# Nanobody mutations at the surface of a Rhodothermaceae nucleotidyltransferase family protein

The target was a nucleotidyltransferase family protein from Rhodothermaceae, possibly a single domain of it. The site comprised a helical face with both nonpolar and charged side chains, together with adjoining loops. The binder was a 123-residue nanobody (VHH).

Target sequence: MPTHNSITGMPRLQPEVQHALAFTRQWLQRAYGERLHHLILYGSQARGEAHAESDVDLILVLQGPVDIATELKRLTVLKLELLDRFGRYVSFQPVDVHTFQDTSHPFFRNVHAEGISLL

Starting nanobody: QVQLVESGGGLVQAGGSLRLSCAASGSTFRVVREGWYRQAPGKERELVAAIRMNGIINYADSVKGRFTISRDNAKNTVYLQMNSLKPEDTAVYYCNFMFVRVVGGLLERHSYWGKGTPVTVSS

Co-folded model of the target and the binder:
Amino acid sequence: MPTHNSITGMPRLQPEVQHALAFTRQWLQRAYGERLHHLILYGSQARGEAHAESDVDLILVLQGPVDIATELKRLTVLKLELLDRFGRYVSFQPVDVHTFQDTSHPFFRNVHAEGISLL
Amino acid sequence: QVQLVESGGGLVQAGGSLRLSCAASGSTFRVVREGWYRQAPGKERELVAAIRMNGIINYADSVKGRFTISRDNAKNTVYLQMNSLKPEDTAVYYCNFMFVRVVGGLLERHSYWGKGTPVTVSS
């Protein structure tokens, strides 16, 4: 799975998506610190198939136990800021490291094949 | 529930102009995106213009320079000014509003469509 440390250098993404991802990465690094294991871009943005109205789909891979509802509620303020600043709807799937590494699930198998790590 | 009402369509000669309006009524929601789409007979619905919450505007290549989308937040209304109309602009025009709201601490996204307003451009 390719890793891109410079989001603004990704040629397939619209500028507002690049800026939204940079903002998101910085926000998550501050909010989660060492618990943040990976941030993975997937879906149409990662495949280079996004159109002007496409969402931005992210997997948030965290160390230790993950309560999905708790993390989604925490992320609501970020999602609203991303809409306000960049006009983009960003979806998050919070997941623990063990679940993300389980390639027997078709979804995670596709993410490992097509996803782009942003850390 | 949100209701969307389009108006301003009709018959116009090539080179003419029309202004479409789409008014939203119903429950209060935070609007993320307003857009205009069109569907000609035998074709799929396509984006014409969209304006996002942060003011970013996107146009289809076929209408750039001729069409202008704008918004009046006080009236919950989005407009499409269509100038230099061509016969190939003939279609039913639909508005679309995308909304978000927070329910139980989670962000929900919803999308609503108008019933459409026909536009016919004669040569």

All structures were computed, and each outcome reflects a prediction about the interface, not a measurement of binding. Residues are numbered sequentially along each chain, without an antibody numbering scheme. Mutations were always in the nanobody, and each trial was compared with the baseline, the best design up to that point.

## CDR3 and the helical face

Trial 1 introduced L107K in CDR3, where leucine had rested against target K79 and L80. The mutation was predicted to be strongly deleterious. The variant could not be placed reliably on the target, so its contacts were unknown. Lysine probably suited this spot poorly because it would bring a positive charge next to K79 and a nonpolar surface.

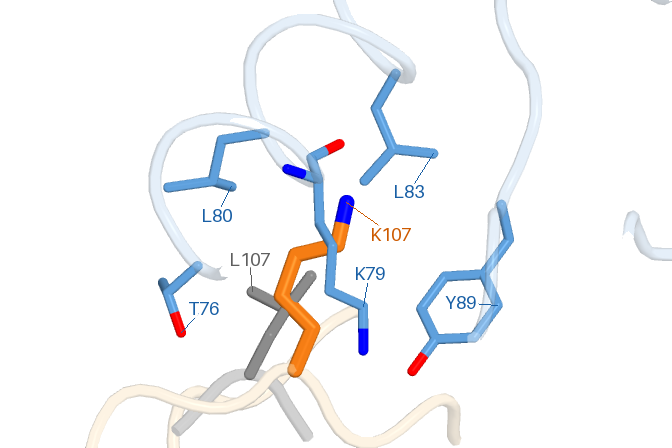
L107K, laid onto the baseline pose near target K79, L80 and Y89, with the old side chain in gray, the new one in orange and target residues in blue. Dashes in these pictures mark polar contacts in a single prediction; the text follows the consensus of the predictions, so the two can differ.

Trial 2 combined N54G+L107R. In CDR2, N54 had hydrogen-bonded to the backbone of target R85 and F86 and touched G87, while L107 lay on target K79 and L80. The pair was predicted to be strongly deleterious, and no dependable pose emerged. A positive charge at 107 was again a plausible cause, although the effect of glycine could not be separated.

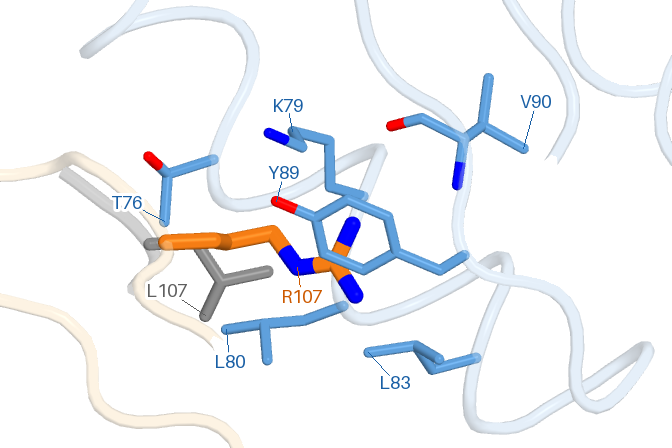
L107R, laid onto the baseline pose, with target K79, L80, L83 and Y89.

Trial 3 tested N58W+L106E, replacing a CDR2 asparagine that touched target A52 and a CDR3 leucine that lay against target L72 and K73. The combination was predicted to be neutral and was not kept. Both new residues retained these partners, while nanobody R33 lost its hydrogen bond to the target E53 backbone. Glutamate formed no salt bridge with K73, so complementary charge brought no evident gain.

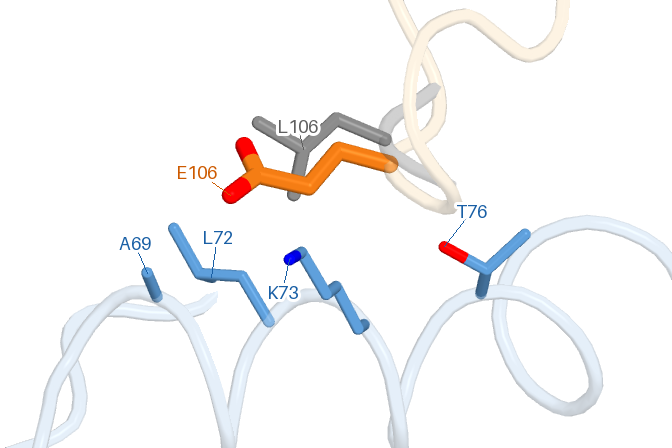
L106E beside target A69, L72, K73 and T76.

In trial 4, R109V removed a CDR3 arginine that formed a salt bridge with target D55 and leaned on Y89. This change was predicted to be deleterious. Valine still reached Y89 but could not pair with D55, suggesting that the charge mattered beyond the packing.

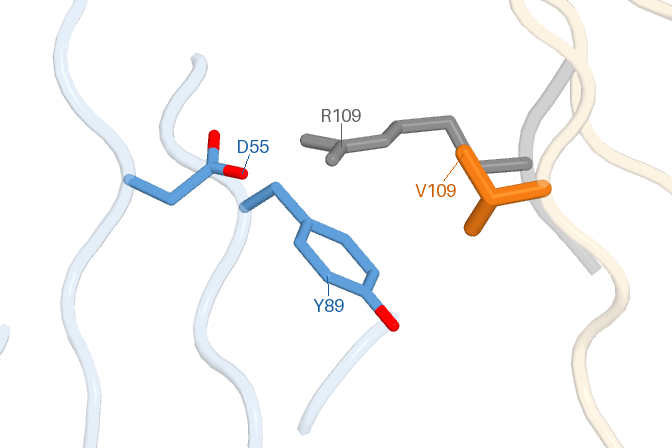
R109V with target D55 and Y89.

Trial 5, L106M+L107F, altered the adjacent leucines that covered target L72 and K73, and K79 and L80, respectively. Together they were predicted to be deleterious. M106 kept the same partners, whereas F107 added contacts with target T76, L83 and Y89 and a backbone hydrogen bond to T76. These broader contacts did not explain the decline, and neither mutation could be singled out.

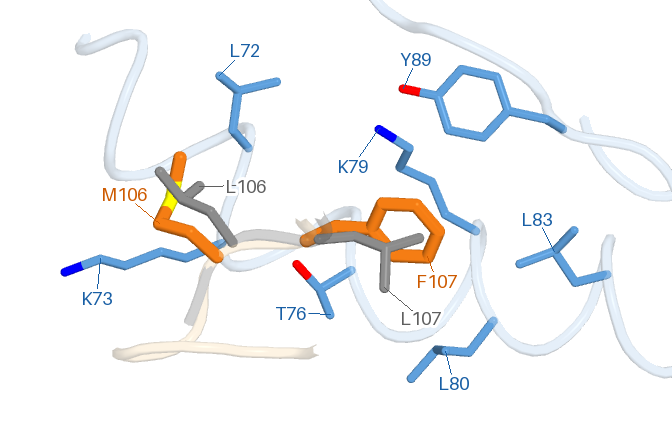
L106M+L107F against target L72, K73, T76, K79, L80, L83 and Y89.

## The region around target L83 to G87

Trial 6 paired N54Y+V100F. N54 had engaged target R85, F86 and G87, and V100 in CDR3 had touched target L83. A deleterious effect was predicted. Y54 instead lay against target D84 and hydrogen-bonded to its backbone, F100 reached Y89 as well as L83, and nanobody R52 lost contact with G87. Either ring may have been too bulky for the original arrangement.

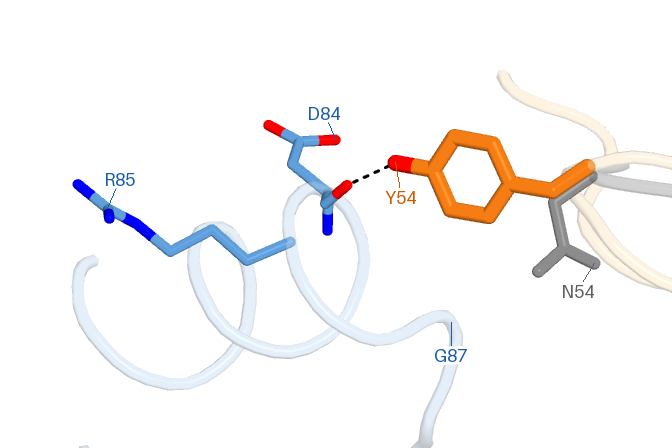
N54Y with target D84, R85 and G87, the baseline nanobody being laid onto the new pose.

Trial 7 changed the same backbone-bonding asparagine on its own, as N54L. This was predicted to be neutral, leaving the baseline in place. Leucine gave up the hydrogen bonds and settled against target F86. Nanobody R52 exchanged packing on G87 for packing on E53, and R33 lost its bond to the E53 backbone. The asparagine's hydrogen bonds thus appeared replaceable, perhaps by nonpolar contact from a side chain of similar size.

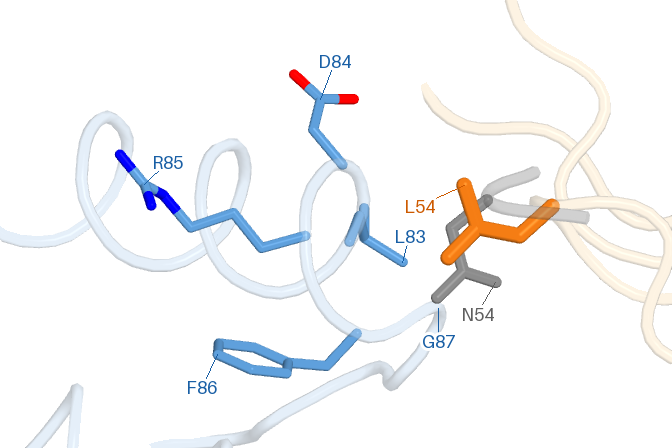
N54L alongside target residues L83 to G87.

## The CDR3 tip

Trial 8 made G104A at a residue that only grazed target K73. The prediction was neutral, and the mutation was not retained. Alanine remained just as peripheral, so its methyl group probably had little to act on.

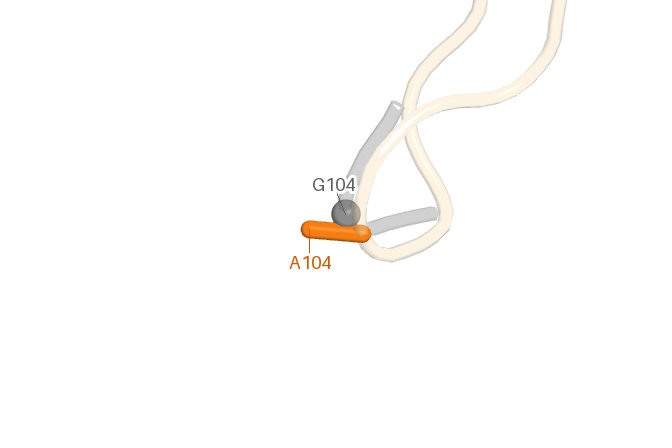
G104A, with no target residue close enough to be drawn.

In trial 9, L106F enlarged the side chain lying on target L72 and K73. It was predicted to be neutral and was set aside. The ring kept both contacts and extended to A69, suggesting that the position had some spare room but gained little from filling it.

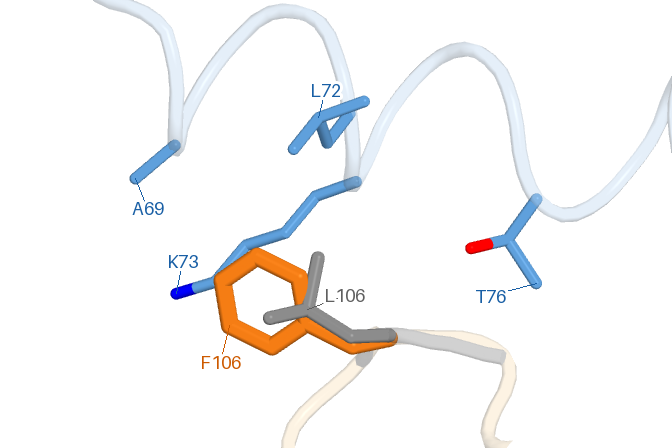
L106F near target A69, L72, K73 and T76.

## The acidic loop and the flanks of the site

Trial 10 introduced R33Y+M98Q. R33 in CDR1 had held target E53 through a salt bridge, a backbone hydrogen bond and packing, whereas M98 in CDR3 had no persistent target contact. The pair was predicted to be beneficial and became the baseline. Y33 kept only the packing, Q98 made no persistent contact, and nanobody R52 also lost its salt bridge to E53. The contacts did not account for the gain, which could not be assigned to either mutation, but ion pairing with E53 appeared dispensable.

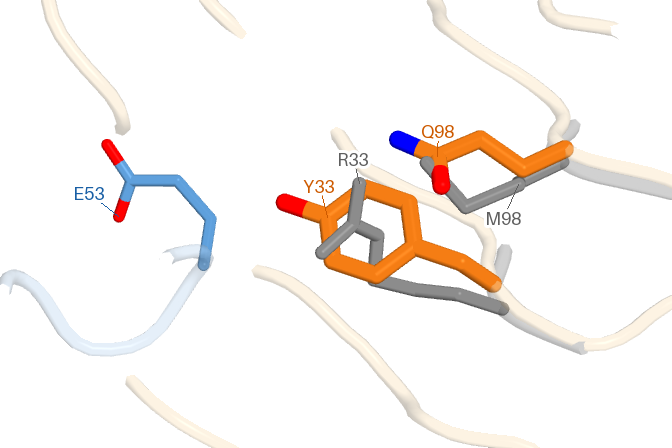
R33Y+M98Q with target E53.

Trial 11 applied R109Y to the arginine that engaged target D55 and Y89. It was predicted to be strongly deleterious. Tyrosine touched Y89 but made no salt bridge, and nanobody N58 lost contact with target A52. As with valine, the missing positive charge was the likely cause, possibly compounded by the rigid ring.

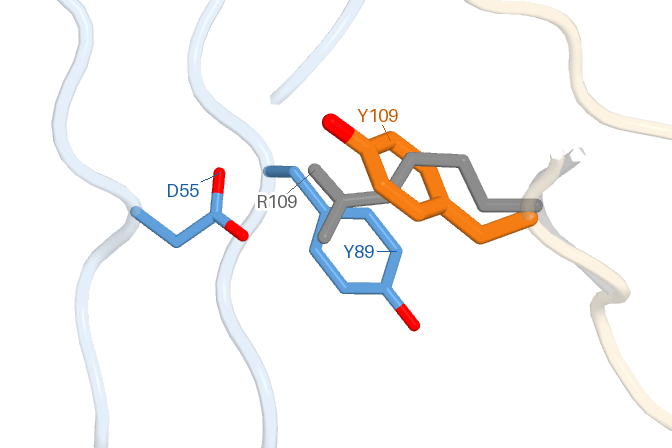
R109Y beside target D55 and Y89.

Trial 12, L106I+L107F, returned to the leucines on target L72, K73, K79 and L80. A strongly deleterious effect was predicted, and the binding pose was uncertain. Both trials containing F107 had now fared poorly, which suggested a preference for leucine, although each had also changed position 106.

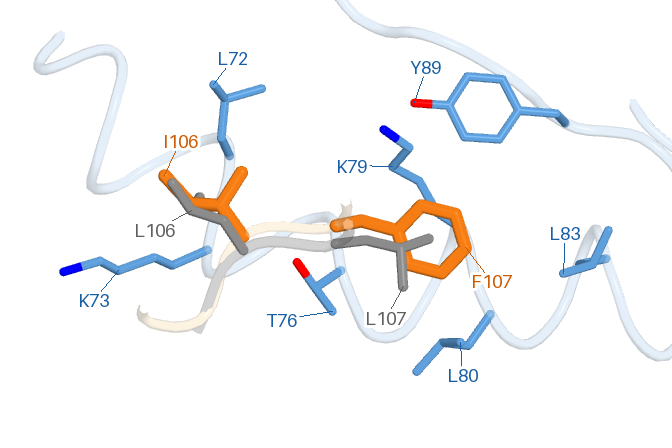
L106I+L107F with target L72, K73, T76, K79, L80, L83 and Y89.

Trial 13 combined I56F+L106W, at a CDR2 isoleucine touching target E16 and the leucine touching target L72 and K73. These mutations were predicted to be deleterious. F56 stayed on E16, and W106 added A69, as phenylalanine had. Excess bulk at either position was possible, but the contacts showed no clear cause.

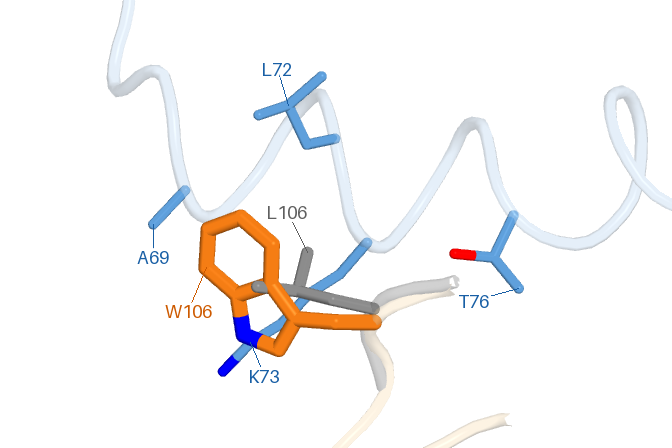
L106W next to target A69, L72, K73 and T76.

## CDR2 and its neighbouring contacts

In trial 14, M53I replaced a CDR2 methionine that lay against target L83 and D84. The mutation was predicted to be beneficial and was carried forward. Isoleucine only brushed those residues, so added contact was not the explanation. Its branched, less flexible side chain may have steadied the loop.

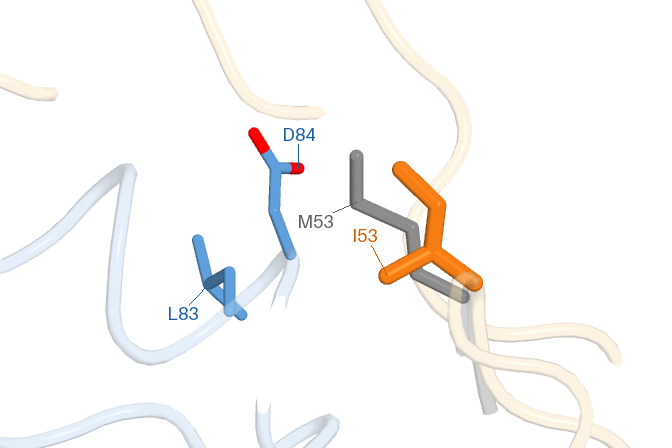
M53I near target L83 and D84.

Trial 15 tested R52W+R109W. Nanobody R52 had hydrogen-bonded to the backbone of target A52 and G87 and lain against G87 and R88, despite the like charge of R88. R109 had paired with target D55 and touched Y89. The prediction was strongly deleterious, with no trustworthy pose. Losing the D55 salt bridge fitted the earlier results at 109, so the separate cost of R52W remained unknown.

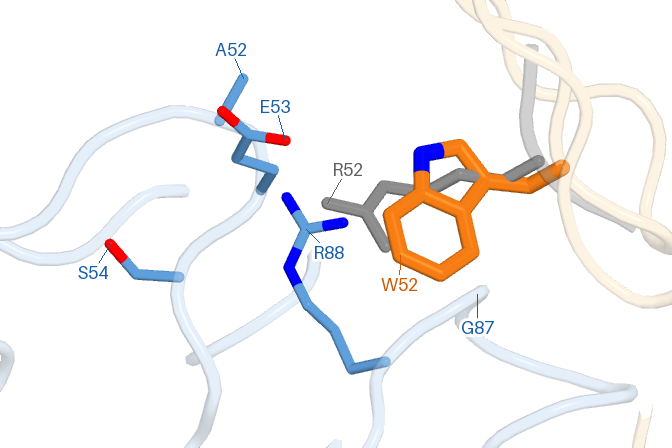
R52W with target A52, E53, S54, G87 and R88.

Trial 16, I56S+R109K, changed the isoleucine on target E16 and the arginine on target D55 and Y89. The pair was predicted to be beneficial and formed the new baseline. S56 scarcely reached E16, while K109 preserved both the salt bridge and the Y89 contact. Nanobody Y33 and L47 gained contact with target A52, and I53 settled on L83, whereas nanobody N58 and V102 lost contact with A52 and T76, respectively. Conserving the charge probably made lysine acceptable, but the gain could have come from either mutation.

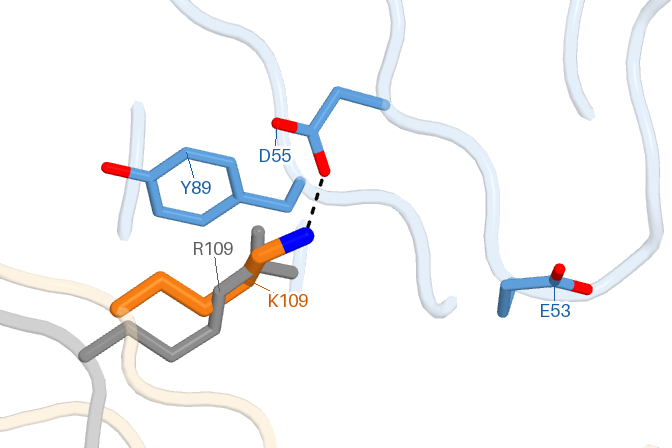
R109K with target E53, D55 and Y89.

Trial 17 introduced R30N+N54Y. R30 in CDR1 had formed a salt bridge with target D84, and N54 had bonded to the target R85 backbone and touched F86 and G87. The combination was predicted to be strongly deleterious and yielded no reliable pose. Loss of the salt bridge, the bulk of tyrosine, or both could have been responsible.

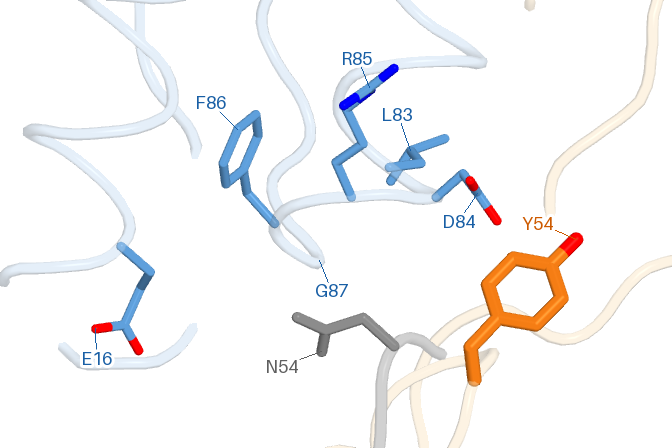
N54Y with target E16 and residues L83 to G87.

## The complete interface

The best design came from trial 16 and carried R33Y+M53I+I56S+M98Q+R109K. Its predicted interface was confident and far better than that of the starting nanobody. In this model, Q98 hydrogen-bonded to the target E53 backbone, a contact not seen when it was introduced, and framework Y37 also bonded to E53.

Final nanobody: QVQLVESGGGLVQAGGSLRLSCAASGSTFRVVYEGWYRQAPGKERELVAAIRINGSINYADSVKGRFTISRDNAKNTVYLQMNSLKPEDTAVYYCNFQFVRVVGGLLEKHSYWGKGTPVTVSS

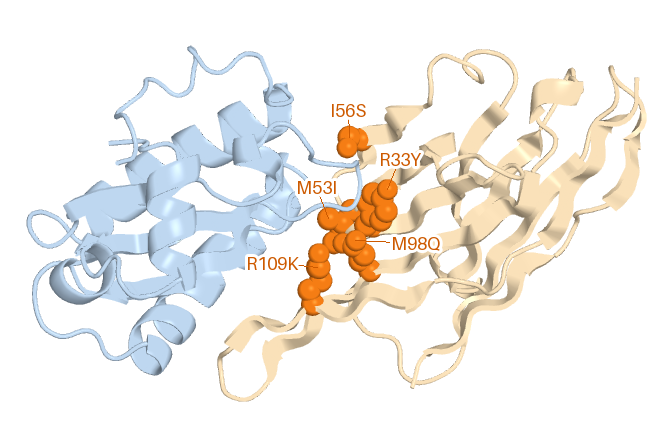
The whole final complex, with the target in pale blue, the nanobody in pale orange and side chains that differ from the start as orange spheres.

Overall, the predictions favored a positive side chain, lysine or arginine, at nanobody position 109 to pair with target D55, and leucine at 107 against target K79, L80 and Y89. Nanobody V32, I53 and V100 supplied compact nonpolar contacts with target L83. Target E53 was accommodated without a salt bridge, by Y33, Y37 and Q98. Nanobody R30, paired with target D84, and R52, bonded to the target backbone, appeared worth retaining, although neither was mutated alone.

Position 54 accepted asparagine or leucine, 104 accepted alanine, and 106 accepted phenylalanine without predicted gain. The predictions argued against an uncharged residue at 109 and a positive one at 107. Less certainly, because they were tested only in combinations, they disfavored aromatic rings at 52, 54, 56, 100 and 107.